# Designing a nanobody against twinfilin-2

The target is the ADF-H domain of mouse twinfilin-2: QTGIHATEELKEFFAKARAGSIRLIKVIIEDEQLVLGASQEPVGRWDQDYDRAVLPLLDAQEPCYLLFRLDSQNAQGFEWLFLAWSPDNSPVRLKMLYAATRATVKKEFGGGHIKDELFGTVKDDLSLAGYQKHLS

The starting nanobody, numbered sequentially along its chain: QVQLVESGGGLVQAGGSLRLSCAASGFTISSYWTGWYRQAPGKQRELVAAILRSGGAIYADFVEGRFTISRGNAKNTVYLQMNSLSVEDTAVYYCATEFSRNLSGEPSYWGQGTQVTVSS

Backbone model:
């Protein structure tokens, strides 16, 4: 285990986001901590928001995690997608660090809120089309 | 002046063990990320294991539980315990330290390397 955990600021943001005001959360590792990298508010329905929210935040050389809110709900509230981004051009030690920390992000956010998980190394893996392909 | 010196390499039979040491001078090794890398002839240098400032460890998939990275803060040294060695582990092993808190680049400093040779 890496010993990396969410900052208090990120935990507070997770709680705010789960209430429905947030469409997308980008989480990165900075100084051995999970921190907020970016966020976006909903504009339309989840499928209308998806590509324009997700794809611009996928850096060509740096891994990240994304939490994307669907419009559907379960017993614990809104359902979310968990996306792990690990582009081939990123430094190996970052790819290994993000792979080793992935489970902690899900735990810190709350696994009961997560409907599906995707992993991507190219943008098309995590596009809306990519998610639909994962479902089939 | 910043220096990393590897030691503990040598010739070992397959199935054997070696313990590598990376002694640091000029800085406090526990304040920074430290990694062990290896390079076999004709191959690219590859990350084997790393220890974080927190003391957490990460390993390459090919390690398969056989190696353990650790840190002795009193001796300002990072170790790599290598068990169940095979001929595929033969390489020069390097330690490297990163002073930046951003791991997006190459490590800041490298040791000279220590040869590990595993005979069948």
């Amino acid at each position: 285990q890496t010993g990396i955990h969410a900052t208090e600021e990120l935990k507070e943001f997770f709680a705010k986001a789960r209430a429905g005001s947030i469409r997308l959360i980008k989480v990165i590792i900075e100084d051995e901590q999970l921190v907020l990298g970016a966020s976006q508010e909903p504009v339309g329905r989840w499928d209308q928001d998806y590509d324009r929210a997700v794809l611009p935040l996928l850096d060509a050389q740096e891994p990240c995690y994304l939490l994307f809110r669907l419009d559907s709900q379960n017993a614990q509230g809104f359902e979310w997608l968990f996306l792990a981004w690990s582009p081939d051009n990123s430094p190996v030690r970052l790819k290994m660090l993000y792979a080793a920390t992935r489970a902690t992000v899900k735990k810190e956010f709350g696994g009961g809120h997560i409907k599906d998980e995707l992993f991507g190394t190219v943008k098309d893996d995590l596009s809306l089309a990519g998610y639909q392909k994962h479902l089939s | 002046q910043v220096q990393l010196v590897e030691s503990g390499g040598g010739l070992v039979q397959a199935g054997g063990s070696l313990r590598l040491s990376c002694a640091a001078s000029g800085f406090t090794i526990s304040s920074y990320w430290t990694g062990w890398y290896r390079q076999a002839p004709g191959k690219q240098r590859e990350l084997v294991a790393a220890i974080l400032r927190s003391g957490g460890a990460i390993y390459a998939d090919f390690v398969e539980g056989r190696f353990t990275i650790s840190r002795g803060n009193a001796k300002n040294t990072v170790y790599l315990q290598m068990n169940s060695l095979s001929v595929e582990d033969t390489a020069v092993y390097y330690c490297a330290t990163e002073f930046s808190r951003n791991l997006s680049g190459e490590p800041s400093y490298w040791g000279q390397g220590t040869q590990v040779t595993v005979s069948s």

All structures and outcomes here come from computation, so they are plausible predictions that no experiment has checked.

## CDR2 and the acidic loop

How does the starting design respond to L52H+I58Y+R101N?

Predicted binding is far weaker. In the original CDR2, Leu52 rests against target Thr2, Ile4, Glu32 and Leu97, and Ile58 against target Met96. In CDR3, Arg101 pairs with target Asp31. The candidate cannot be placed reliably, so no single mutation can be blamed.

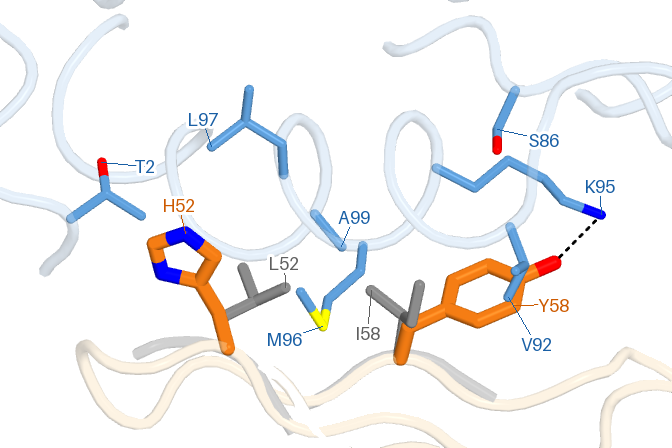
L52H+I58Y near target Thr2, Met96 and Leu97, with the old binder overlaid on the new pose (old side chains gray, new ones orange, target residues blue). The close-ups each come from a single predicted structure, whose polar contacts are dashed; some don't hold up in repeat predictions, and the text doesn't count them.

What happens with R53K+Y59F+P107F?

The prediction is about level with the start. Binder Arg53 forms salt bridges with target Asp31 and Glu32; lysine keeps the Asp31 bridge and still hydrogen-bonds to Glu32 through its own backbone. Binder residue 59 only grazes target Met96 either way, and Phe107 loses proline's contact with target Arg93. A new bridge from binder Arg101 to target Glu30 may compensate.

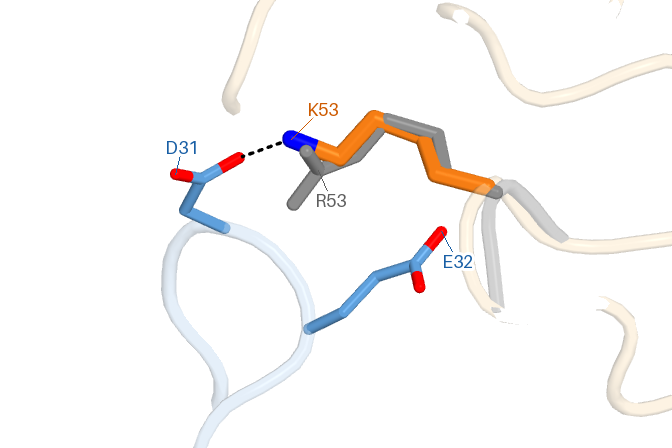
R53K beside target Asp31 and Glu32.

Does S54K+I58V+E98Q shift the balance?

It is predicted to be tolerated, without gain. Lys54 loses serine's hydrogen bonds to target Thr2 and Glu32, apart from the one its backbone makes to Glu32. The smaller Val58 touches target Leu97 instead of Met96. Neutral Gln98 gives up the salt bridge to target Arg93, which finds a hydrogen bond with binder Tyr37 instead.

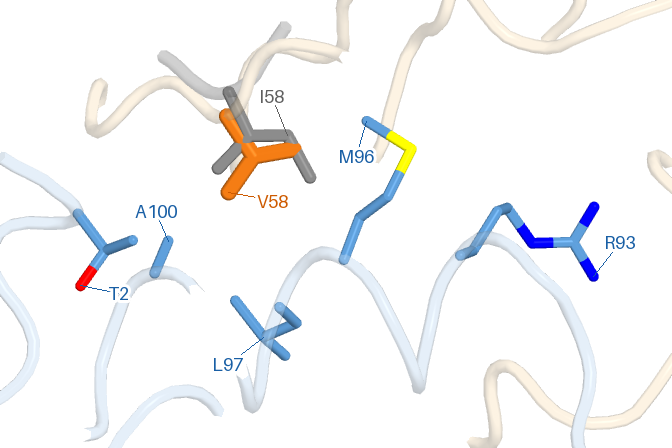
I58V near target Met96, Leu97 and Ala100.

How does R53K+L103R compare with the start?

It comes out behind in the prediction. Lys53 behaves as before. Binder Leu103 lies against target Arg93 and Leu94, with a backbone hydrogen bond to Arg93, and arginine trades all this for a salt bridge to target Glu30. Since R53K appears in a tolerated candidate, L103R is the likelier cause: a new charge pair need not repay lost contact with the helix.

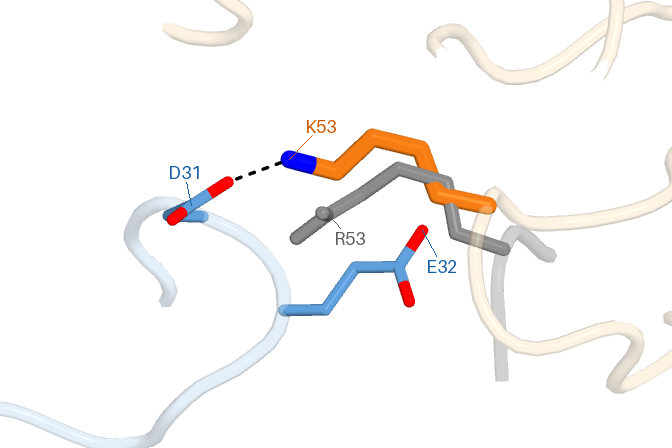
R53K with target Asp31 and Glu32.

What if R53M+E98F replaces two charged side chains?

Predicted binding hardly changes. Met53 loses the salt bridges to the target's acidic loop but keeps its packing and backbone hydrogen bond with Glu32. Phe98 likewise stays against target Arg93 without a charge pair. These bridges seem dispensable here, perhaps because new contacts appear, including a hydrogen bond from binder Trp33 to target Glu32.

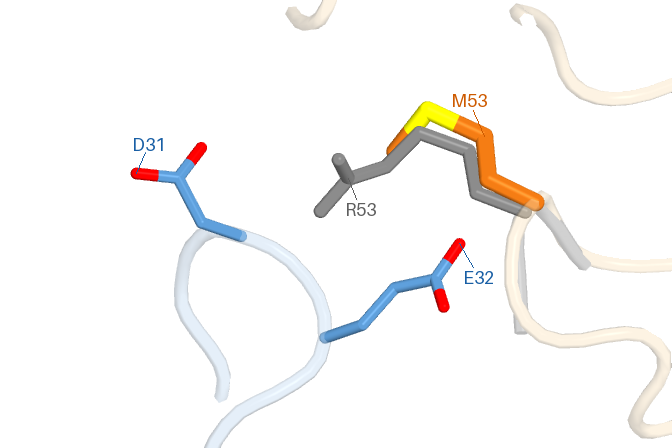
R53M next to target Asp31 and Glu32.

## Around target Arg93 and the N-terminus

Where does E98D+P107E leave the design?

It is computed to be about neutral, so the start remains the best design so far. Though shorter than glutamate, binder Asp98 keeps both the packing and the salt bridge with target Arg93. Glu107 loses proline's contact with that arginine and finds no lasting partner, despite its complementary charge.

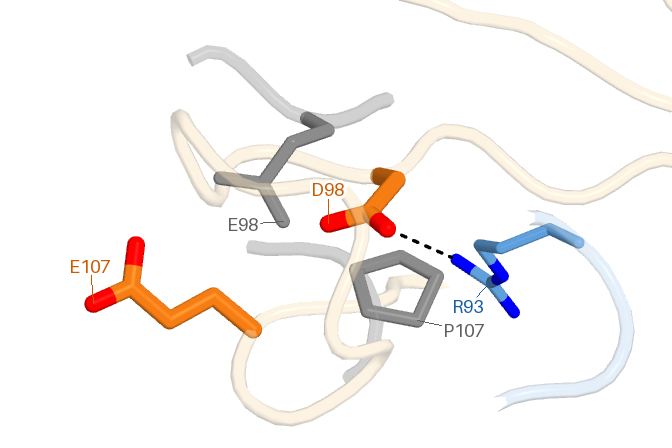
E98D+P107E around target Arg93.

What comes of A57Y+P107Y?

Expected binding is much the same. Where alanine only brushes target Gln1, Tyr57 lies against it and their backbones hydrogen-bond. Meanwhile Tyr107 loses proline's contact with target Arg93, and binder Glu98 loses its bridge there too. The gains and losses may cancel.

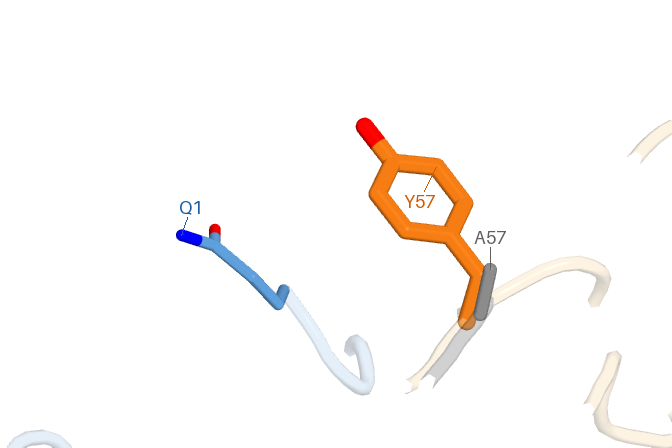
A57Y beside target Gln1.

How does R101H+E106R fare?

This candidate is expected to be a weaker binder than the start. Histidine, shorter and mostly uncharged, loses Arg101's packing and salt bridge with target Asp31. Binder residue 106 only skims target Arg93 in either form, although an arginine there could repel it. Either mutation may contribute.

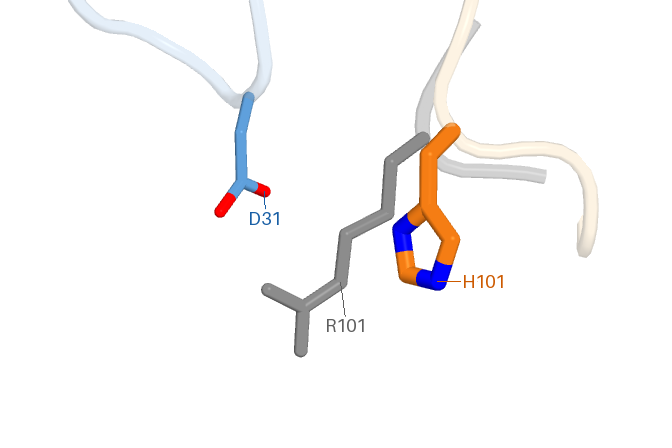
R101H near target Asp31.

What is the effect of W33Y+R53M+L103P?

It is predicted to be severely damaging. Binder Trp33 and Leu103 originally touch target Arg93, while Arg53 holds the acidic loop. Proline has no backbone NH and restricts loop shape, so it might disrupt CDR3's fit against the helix. R53M is tolerated in an earlier candidate, but without a dependable pose the cause stays uncertain.

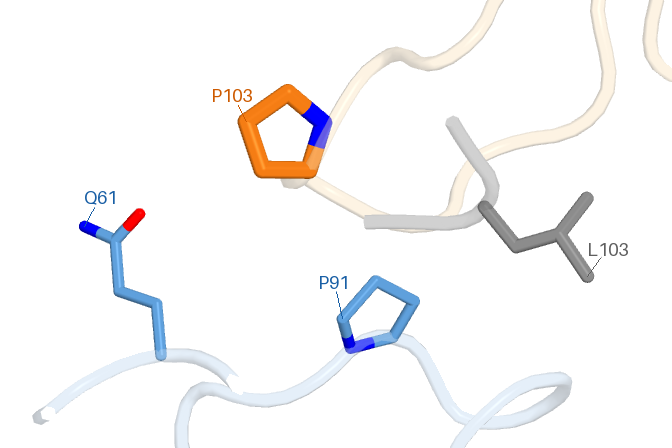
L103P near target Gln61 and Pro91, with the old binder overlaid on the new pose.

## The Met96 patch and target Glu62

What does R53H+I58E+E106M do?

It falls far behind the start in the prediction, with no trustworthy placement. The mutations replace binder Arg53 at the acidic loop, Ile58 on target Met96, and the peripheral Glu106. Burying a carboxylate against methionine would be costly, making I58E a plausible but unproven cause.

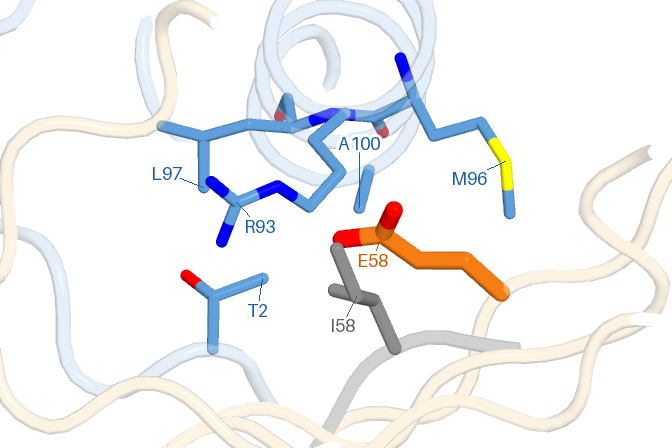
I58E near target Met96, Leu97 and Ala100.

And what about I58Y+N102R+S104N?

Predicted binding is stronger, and this becomes the best design so far. Tyr58 extends isoleucine's contact with target Met96 to Thr2 and Leu97, and hydrogen-bonds to the backbone of target Arg93. Arg102, replacing an asparagine with no lasting partner, reaches target Glu30 and forms a salt bridge with Glu62. Asn104 hydrogen-bonds to that same Glu62, which serine scarcely touches.

Any of these may help. I58Y also appears in the first candidate, so that setback probably depends on the accompanying mutations.

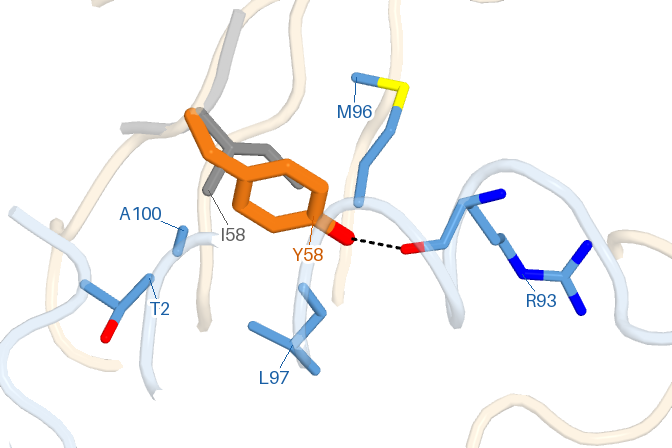
I58Y among target Thr2, Arg93, Met96 and Leu97.

## The charged contacts and their neighbors

With those mutations carried forward, what does R53K+R101K+S108D do?

It comes out ahead in the prediction and is kept. Lys53 retains the bridge to target Asp31 but loses the one to Glu32. Lys101 preserves arginine's packing and backbone hydrogen bond with target Asp31, and binder residue 108 has no stable contact before or after. The contacts do not explain the gain.

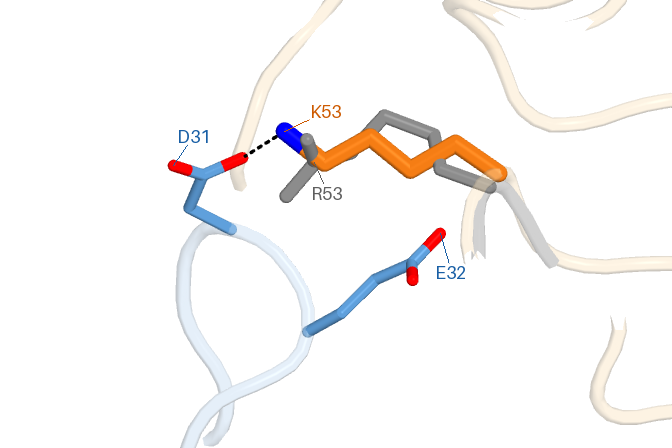
R53K alongside target Asp31 and Glu32.

Does W33Y+E98D make a difference to this design?

The prediction barely moves, and neither mutation is kept. Tyr33 rests on target Arg93 as tryptophan does, and Asp98 preserves the salt bridge to it. Keeping a ring and an acid beside this arginine appears sufficient, even though binder Asn104 loses its hydrogen bond to target Glu62.

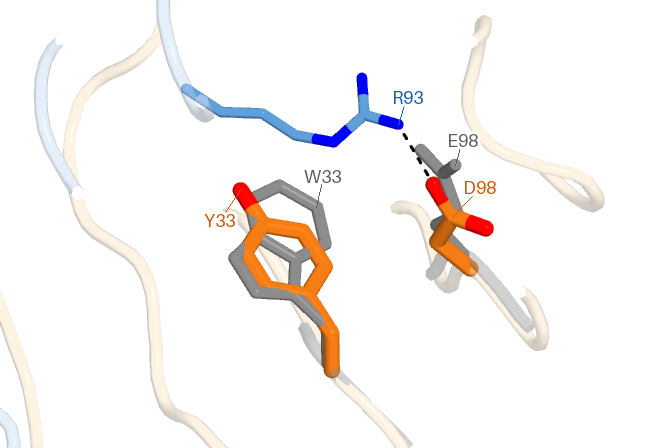
W33Y+E98D around target Arg93.

How does the best design so far take Y58Q+R102Y+P107Q?

The combination is computed to be highly unfavorable. It removes the binder's ring on target Met96 and Leu97, its positive charge by target Glu62, and its proline against target Arg93. These losses may add up, but the pose is too uncertain to show new contacts.

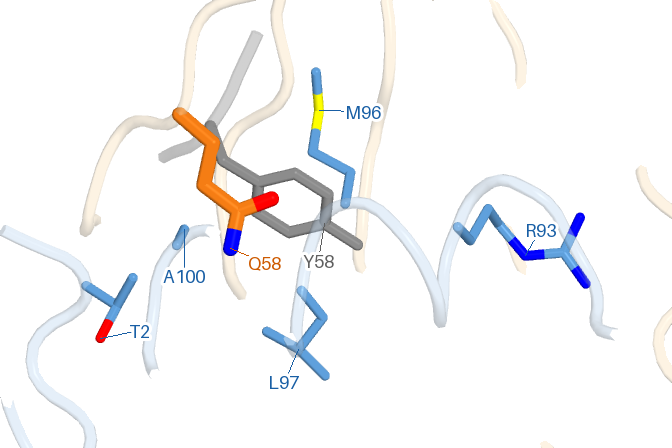
Y58Q near target Arg93, Met96 and Leu97.

What follows from K53R+E98D+N104S?

It is predicted to be tolerated but no better, and is not carried forward. Arg53 regains the bridge to target Glu32, Asp98 keeps its bridge to target Arg93 and adds packing, and Ser104 hydrogen-bonds to target Glu62 just as asparagine does. Extra contacts do not guarantee stronger predicted binding.

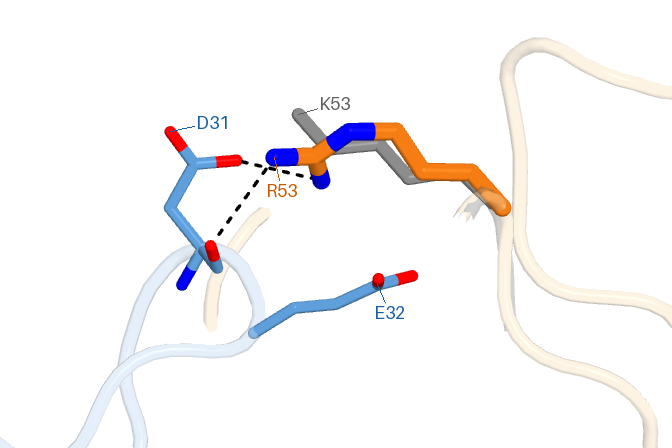
K53R beside target Asp31 and Glu32.

How does S54I+E98D compare with the best design so far?

It is predicted to be advantageous, and both mutations are kept. Ile54 gives up serine's side-chain hydrogen bond to target Glu32, retains the backbone one, and nestles against target Gly3, Ile4 and Glu32. Asp98 adds packing to its bridge with target Arg93, and binder Arg102 gains a bridge to target Glu30. Because earlier candidates containing E98D come out level, the new hydrophobic contact is the likelier explanation, though S54I is never tried alone.

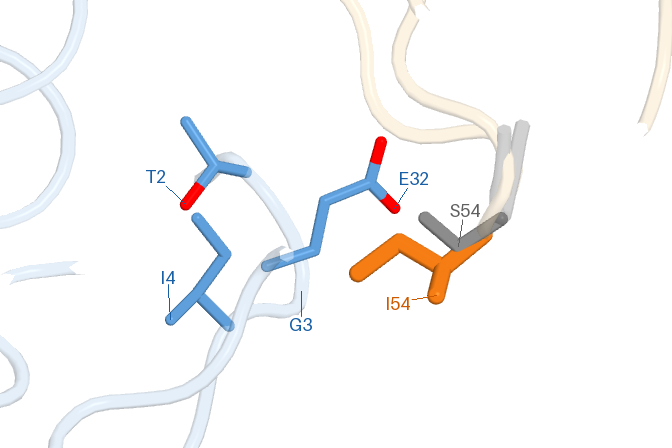
S54I among target Thr2, Gly3, Ile4 and Glu32.

## The whole interface

The best design overall carries R53K+S54I+I58Y+E98D+R101K+N102R+S104N+S108D and is expected to be a far stronger binder than the start.

Its sequence is: QVQLVESGGGLVQAGGSLRLSCAASGFTISSYWTGWYRQAPGKQRELVAAILKIGGAYYADFVEGRFTISRGNAKNTVYLQMNSLSVEDTAVYYCATDFSKRLNGEPDYWGQGTQVTVSS

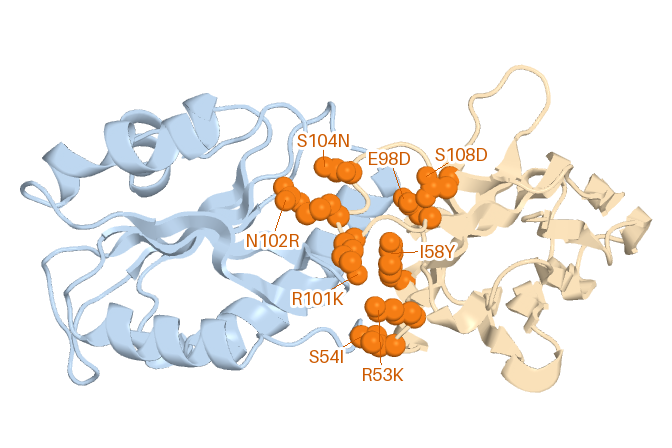
The final complex, with the target pale blue, the binder pale orange and side chains that differ from the start as orange spheres.

At the target's N-terminus and Met96–Leu97 patch, the predictions favor hydrophobic cover from binder Leu47, Leu52 and Ile54, with Tyr58 supplying both a ring and a hydrogen bond. Along target Glu30, Asp31, Glu32 and Glu62, they favor lysine or arginine at binder positions 53 and 101, arginine at 102, and a small polar residue at 104. Around target Arg93, they favor an aromatic at binder position 33, Leu103 and the backbone of Gly105. Binder Asp98 and Pro107 also meet this arginine, but both positions accept varied replacements.

The predictions disfavor candidates that put proline or arginine at binder position 103, glutamate or glutamine at 58, or histidine or asparagine at 101. Each of these mutations comes with others, so the cautions remain inferences.